Side-chain edits in a nanobody against a Campylobacter DUF2314 protein

The starting design is a nanobody (VHH) modelled against a DUF2314 domain-containing protein from Campylobacter. It lies across the target's strands and neighboring loops, touching them with all three CDRs and part of its framework. Nothing here was measured: every structure and every effect on binding is a computed prediction.

Target sequence: MIKFELDDVESYKLEFGDKFYLPEREKRQNLRTGDIVKLIFRFEDDEFAQVERMWVVVSETNNGKFTGILDNEPFTKGCLNAGDEIKFNYKNVLEIYKDDEN

Starting design: QVQLVESGGALVQPGGSLRLSCAASGFSVSDYLMRWYRQAPGKEREWVAYILRLSGTISYEDSVKGRFTISRDDARNTVYLQMNSLKPEDTAVYYCAKINLSTIYPGSTSWGQGTQVTVSS

In silico complex, binder last:
């Protein structure tokens, strides 16, 4: 049975330093409903491992605990589908989508 | 060529209703995350309502819940915002946006030109 975990991107910042960009911690801690974030999904079973970077739209916030809706269809089948609820926190947030200005 | 054209903005009295339209060309509105935003004078542009393309989940910003309804007409390639019980604080330029959430390329937003809604006695 394939399971997933979300990567802790704070560890990547520690390892790669200034070459690894993350949104400001304060922004990642204070997400609001409707914010769009990219998370790193690590799918695995005993012999399989696959990493997918996918977008999640925040649907609920509660004291730094976030719930979002997966808005990409995973290539890895048998675990998650588009529309599934994803629980996460600021340490999982790789990217915050920024709208372009006119 | 991708285009979004908003229409339906007007001056209305408090308690009134308006229906905004966002006519799209160059893409299908069913293929993307579609959002309405608004920008009041001196304020940042804020999302108001959206429809997720894959799940079809609809969501609203708290101050408009129960008053505004987003909908999509695939045959006309148009997104609507029905605005009821309008208040002076709803005064803003309203924008339709197409958001492309790619896993391979940077995400991108396409904007319309906006339509002015003014709620005043």
């Amino acid at each position: 049975m394939i399971k997933f975990e979300l990567d802790d991107v704070e560890s990547y910042k520690l390892e790669f330093g200034d070459k690894f960009y993350l949104p400001e911690r304060e922004k990642r801690q204070n997400l609001r409903t409707g914010d769009i974030v990219k998370l790193i999904f690590r799918f695995e079973d005993d012999e399989f491992a696959q990493v997918e970077r996918m977008w999640v739209v925040v649907s609920e916030t509660n004291n730094g605990k976030f719930t979002g809706i997966l808005d990409n269809e995973p290539f890895t089948k048998g675990c998650l589908n588009a529309g599934d609820e994803i629980k996460f926190n600021y340490k999982n947030v790789l990217e915050i989508y920024k709208d372009d200005e006119n | 060529q991708v285009q979004l054209v908003e229409s339906g903005g007007a001056l209305v009295q408090p308690g009134g209703s308006l229906r905004l339209s966002c006519a799209a060309s160059g893409f299908s509105v069913s293929d993307y995350l579609m959002r309405w935003y608004r920008q009041a004078p001196g304020k940042e542009r804020e999302w108001v309502a959206y429809i997720l393309r894959l799940s079809g989940t609809i969501s609203y910003e708290d101050s408009v819940k129960g008053r505004f309804t987003i909908s999509r007409d695939d045959a006309r390639n148009t997104v609507y915002l029905q605005m009821n019980s309008l208040k002076p604080e709803d005064t803003a330029v309203y924008y339709c946006a197409k958001i492309n959430l790619s896993t391979i390329y940077p995400g991108s937003t396409s904007w319309g030109q906006g339509t002015q809604v003014t709620v005043s006695s």

Residues are numbered sequentially along each chain, not by an antibody scheme. In the binder's CDR3, L101 rests against target I36, W55 and Y97, while S102, S108 and T109 make hydrogen bonds to target W55 or Y97. CDR2 covers target V57 and I69 and reaches the loop around target D71. Binder R35, in CDR1, hydrogen bonds to the backbone of target G34, and framework residues Y37 and W111 meet target D99.

The first design carries I99->Y in CDR3, where isoleucine touches target Y97. The predicted effect on binding is neutral. Tyrosine reaches target I36, Y97 and D99 and hydrogen bonds to D99, but binder Y37 and L54 lose contacts. Gains and losses may cancel, and the starting design remains the best so far.

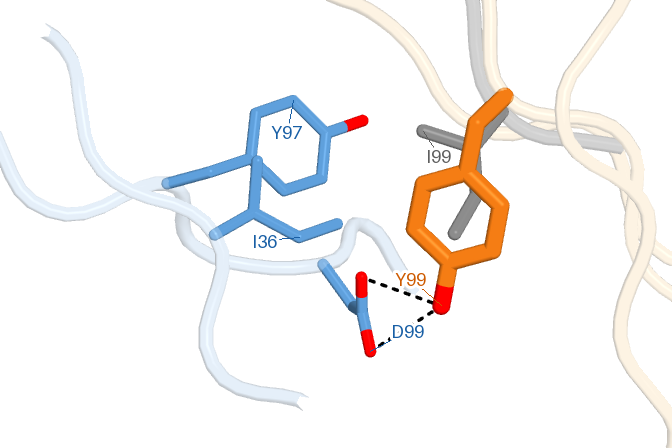
I99->Y, with the old side chain in gray, the new one in orange, and target I36, Y97 and D99 in blue. These views use one predicted model apiece and draw its polar contacts as dashes; the description keeps to bonds found in a majority of the models.

In CDR2, L54->I replaces a leucine that touches target D71, N72 and A82. Our model suggests that this edit enhances recognition of the target, and it is carried forward. Isoleucine touches only target A82, while binder R53 gains a hydrogen bond to the backbone of target D71 and binder I99 reaches target I36. Branching closer to the backbone may help the surrounding residues settle.

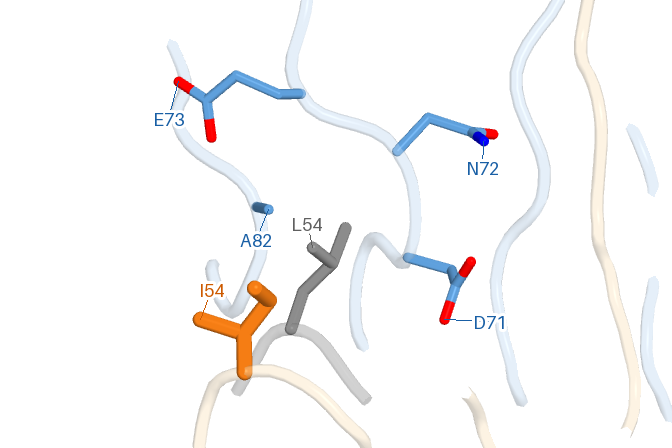
L54->I beside target D71, N72, E73 and A82.

The edit L101->K changes a leucine that now contacts target I36, W55, D71 and Y97 and makes a backbone hydrogen bond to target N72. If we introduce it, we expect much looser binding than with the best design so far. The model cannot place this binder reliably, plausibly because a charged amine is costly to bury among nonpolar side chains.

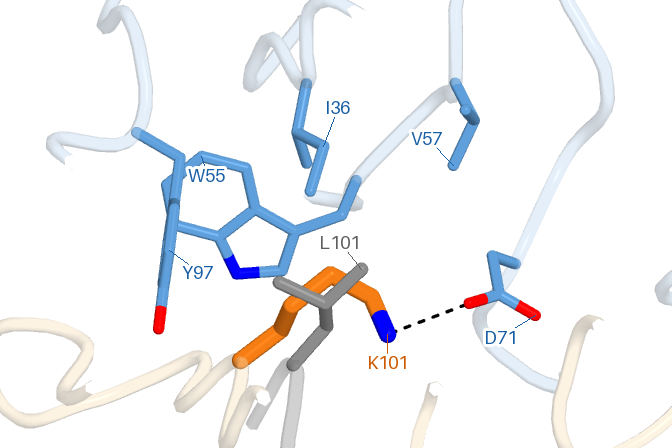
L101->K among target I36, W55, V57, D71 and Y97.

With L101->F, an aromatic ring replaces the same leucine against target I36, W55, D71 and Y97. The computed effect is strongly unfavorable. No dependable structure emerges, so the reason is uncertain, but a rigid ring may be too bulky for the site.

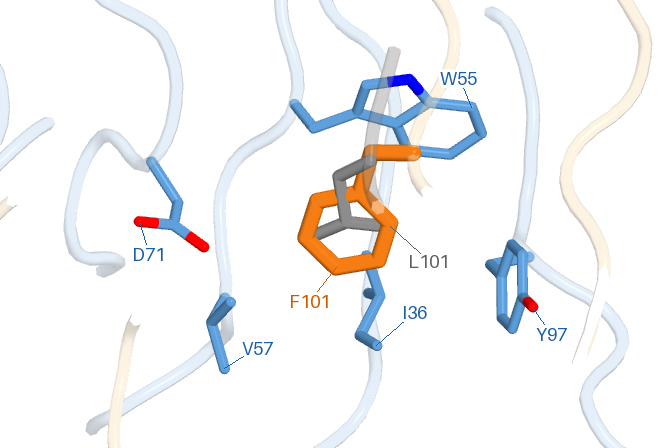
L101->F with target I36, W55, V57, D71 and Y97.

Further along CDR3, T109->V alters a threonine that hydrogen bonds to target Y97 through both backbone and side chain. Our model suggests that this greatly hinders recognition, and it finds no trustworthy arrangement of the complex. Valine has nearly the same shape but a methyl in place of the hydroxyl, which points to the hydroxyl as the important feature.

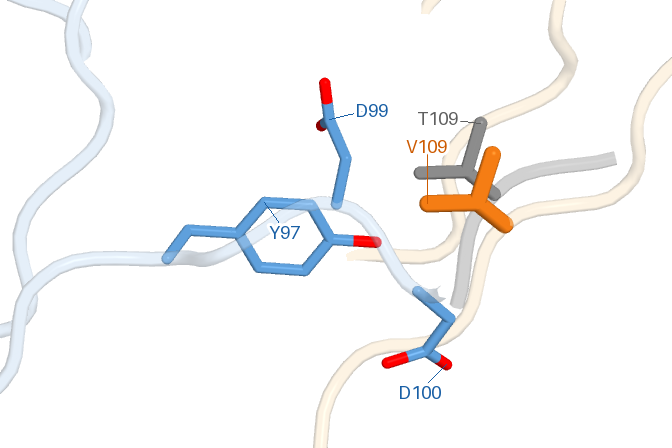
T109->V near target Y97, D99 and D100.

The design with T109->Y exchanges that threonine, bonded to target Y97, for a larger side chain that also bears a hydroxyl. Here we expect much looser binding. The binder's placement is again uncertain. Tyrosine probably holds its hydroxyl too far from the backbone to stand in for threonine, so T109 stays.

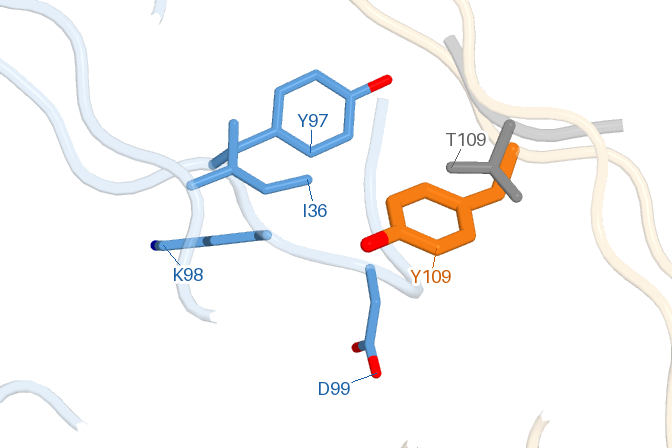
T109->Y near target I36, Y97, K98 and D99.

In CDR1, R35->V replaces the arginine that bonds to the backbone of target G34 and lies against target I36. The predicted effect is strongly unfavorable. Valine makes no consistent contact with the target, and although binder W47 and T57 gain contacts, binder Y37, Y50 and L52 lose some. A short, nonpolar side chain apparently cannot span the gap that arginine bridges.

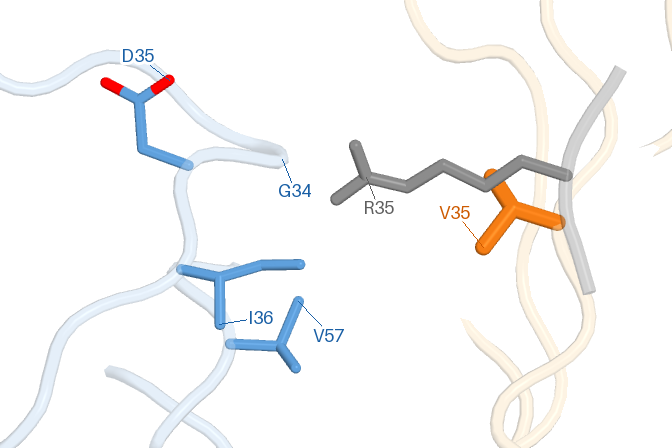
R35->V opposite target G34, D35, I36 and V57.

The edit R53->A shortens the CDR2 arginine that hydrogen bonds to the backbone of target D71. Our model suggests that it enhances recognition, and the best design so far now carries both I54 and A53. Alanine only grazes target D71, but binder L52 now rests against that residue, while binder Y50 loses its contact with target G34. The arginine's hydrogen bond may not have repaid the cost of holding a long, charged side chain in place.

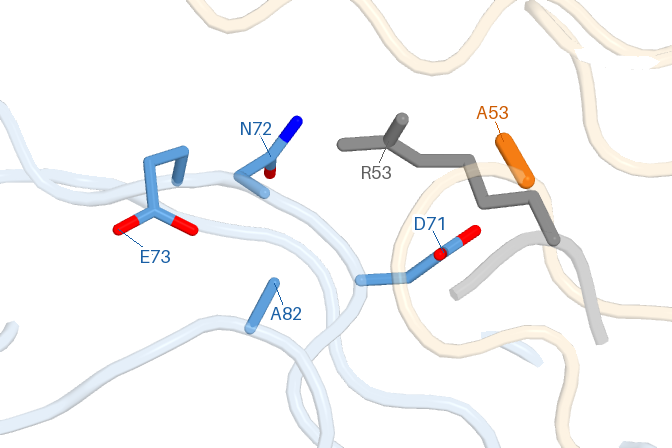
R53->A beside target D71, N72, E73 and A82.

On this new background, L101->F again replaces the leucine touching target I36, W55, D71 and Y97. If we introduce it, the prediction is much looser binding. This time the complex can be modelled: phenylalanine touches the same residues, but the backbone hydrogen bond to target N72 is gone. The ring may fit only by displacing the loop.

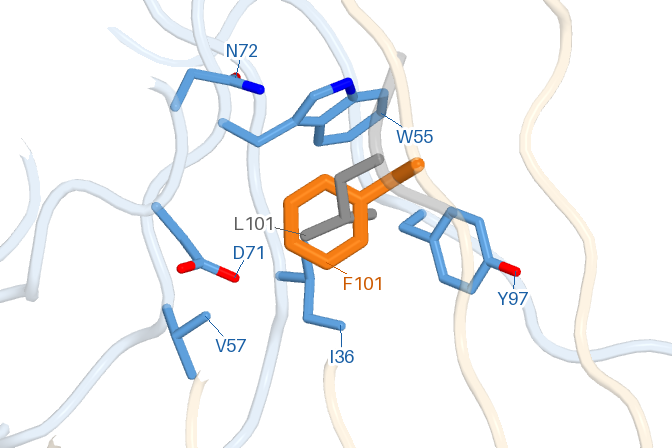
L101->F among target I36, W55, D71, N72 and Y97.

The design with L101->M puts a flexible, unbranched chain in place of that leucine and its contacts. The computed effect is unfavorable, though less so than with phenylalanine. Methionine keeps the backbone bond to target N72 and still touches target I36 and W55, but loses target D71 and Y97. It seems to fit the site without filling it as leucine does.

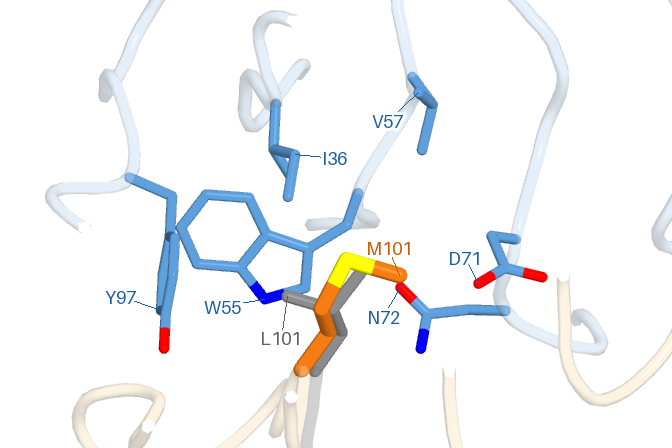
L101->M among target I36, W55, D71, N72 and Y97.

Nearby, I99->M changes an isoleucine that lies against target I36 and Y97. Our model suggests that this hinders recognition, so isoleucine stays. Methionine touches the same residues, and the contacts do not explain the difference. Its greater flexibility may make it costlier to immobilize.

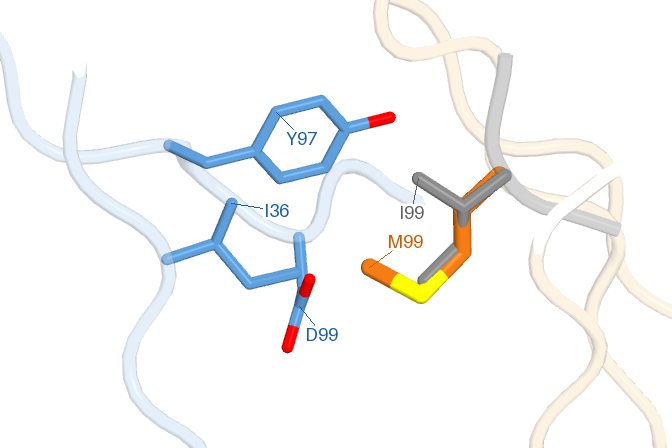
I99->M with target I36, Y97 and D99.

The edit L101->W sets the largest aromatic side chain where leucine meets target I36, W55, D71 and Y97. With it, we expect much looser binding. The model settles on no reliable complex, which agrees with the idea that room at this position is limited.

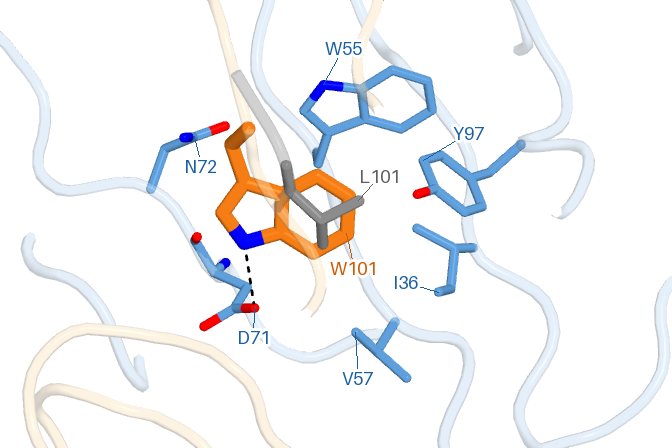
L101->W among target I36, W55, D71, N72 and Y97.

In CDR3, G107->P replaces a glycine that only brushes target Y97. The predicted effect is favorable, and P107 joins I54 and A53 in the best design so far. Proline lies against target W55 and Y97, although binder L101 loses its contact with target Y97 and binder S108 its backbone bond to it. Proline's ring often sits well on aromatic faces, and it may also stiffen the loop.

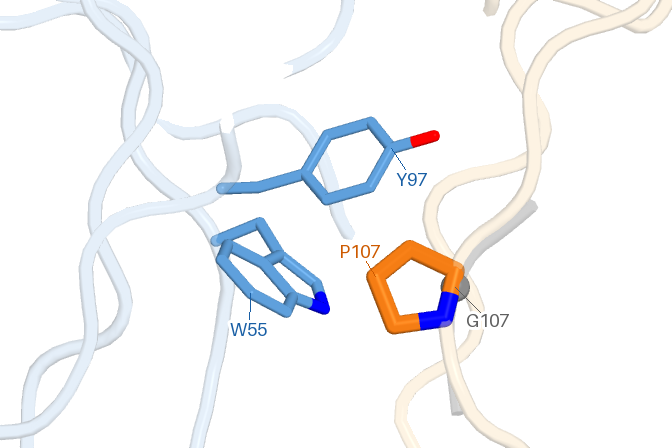
G107->P beside target W55 and Y97.

The design with P107->A trades that ring, resting on target W55 and Y97, for a methyl group. Our model suggests that recognition is essentially unaffected, and proline is kept. Alanine touches both aromatic residues too, so a small nonpolar contact may matter more here than proline's particular rigidity.

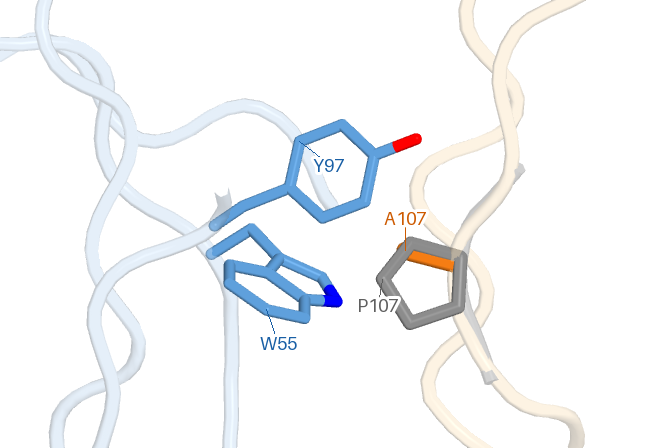
P107->A beside target W55 and Y97.

The edit R35->K changes an arginine that now forms a salt bridge with target D99 as well as meeting target G34 and I36. If we introduce it, we expect much looser binding. Lysine keeps the salt bridge and the hydrogen bond to G34, yet neither it nor binder I99 touches target I36, and binder Y37 loses its packing against target D99. Charge alone appears insufficient; arginine's broad, flat end probably supports the packing around it.

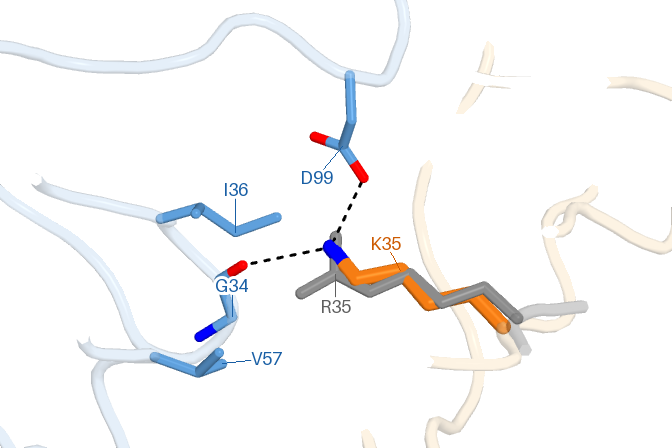
R35->K opposite target G34, I36, V57 and D99.

With A53 and P107 now present, T109->V again replaces the threonine bonded to target Y97. The computed effect is strongly unfavorable. Valine touches target N102 instead, the hydrogen bonds to Y97 disappear, and binder I99 loses target I36. The threonine hydroxyl likely helps hold this stretch of CDR3 in register.

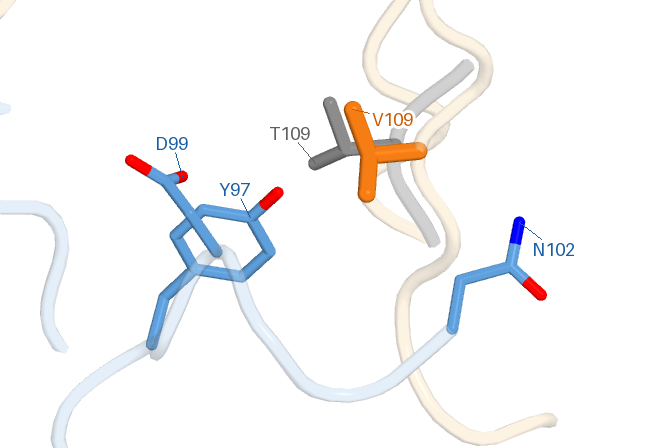
T109->V near target Y97, D99 and N102.

The edit P107->L places a longer, branched side chain where proline meets target W55 and Y97. Our model suggests that it greatly hinders recognition. Leucine touches the same residues, so the contacts alone give no reason. Since alanine is tolerated, the likely problem is bulk that strains the fit of the loop.

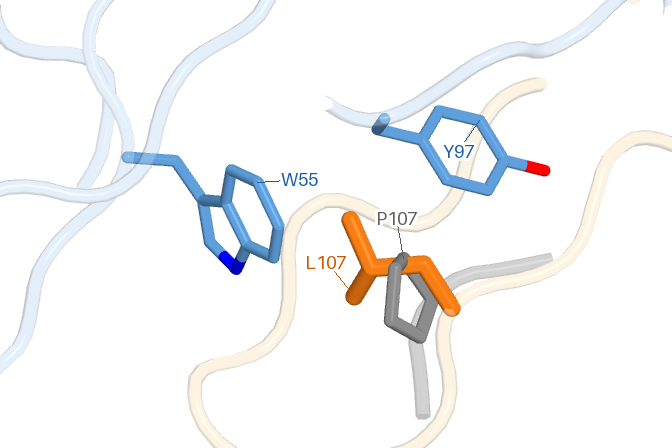
P107->L beside target W55 and Y97.

The best design overall combines L54->I, R53->A and G107->P. It is predicted to bind far better than the starting design, and its interface is modelled with confidence.

Final design: QVQLVESGGALVQPGGSLRLSCAASGFSVSDYLMRWYRQAPGKEREWVAYILAISGTISYEDSVKGRFTISRDDARNTVYLQMNSLKPEDTAVYYCAKINLSTIYPPSTSWGQGTQVTVSS

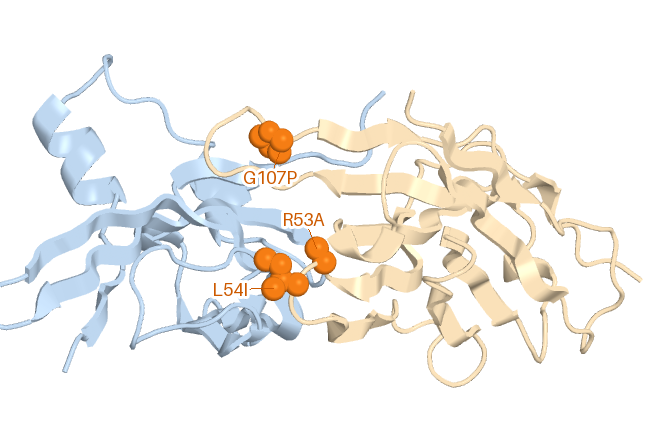
The final complex, with the target in pale blue, the binder in pale orange, and the edited side chains A53, I54 and P107 as orange spheres.

The predictions favor a binder that covers target I36, W55 and Y97 with nonpolar side chains of closely matched size: leucine at binder position 101, isoleucine at 99 (where tyrosine does about as well), and proline or alanine at 107. Around that patch they favor specific polar partners, with arginine at 35 for target G34 and D99, and threonine at 109 for target Y97. Toward target D71 and A82, they prefer alanine at 53 and isoleucine at 54. Binder Y37, W47, Y50, L52, S102, T103 and W111 complete the modelled interface, but their preferences are untested.

The edits to avoid, by the same predictions, are lysine or an aromatic ring at 101, methionine at 99 or 101, and a side chain as large as leucine at 107. R35 and T109 are best left alone, since even their close relatives, lysine and valine, are predicted to weaken binding greatly.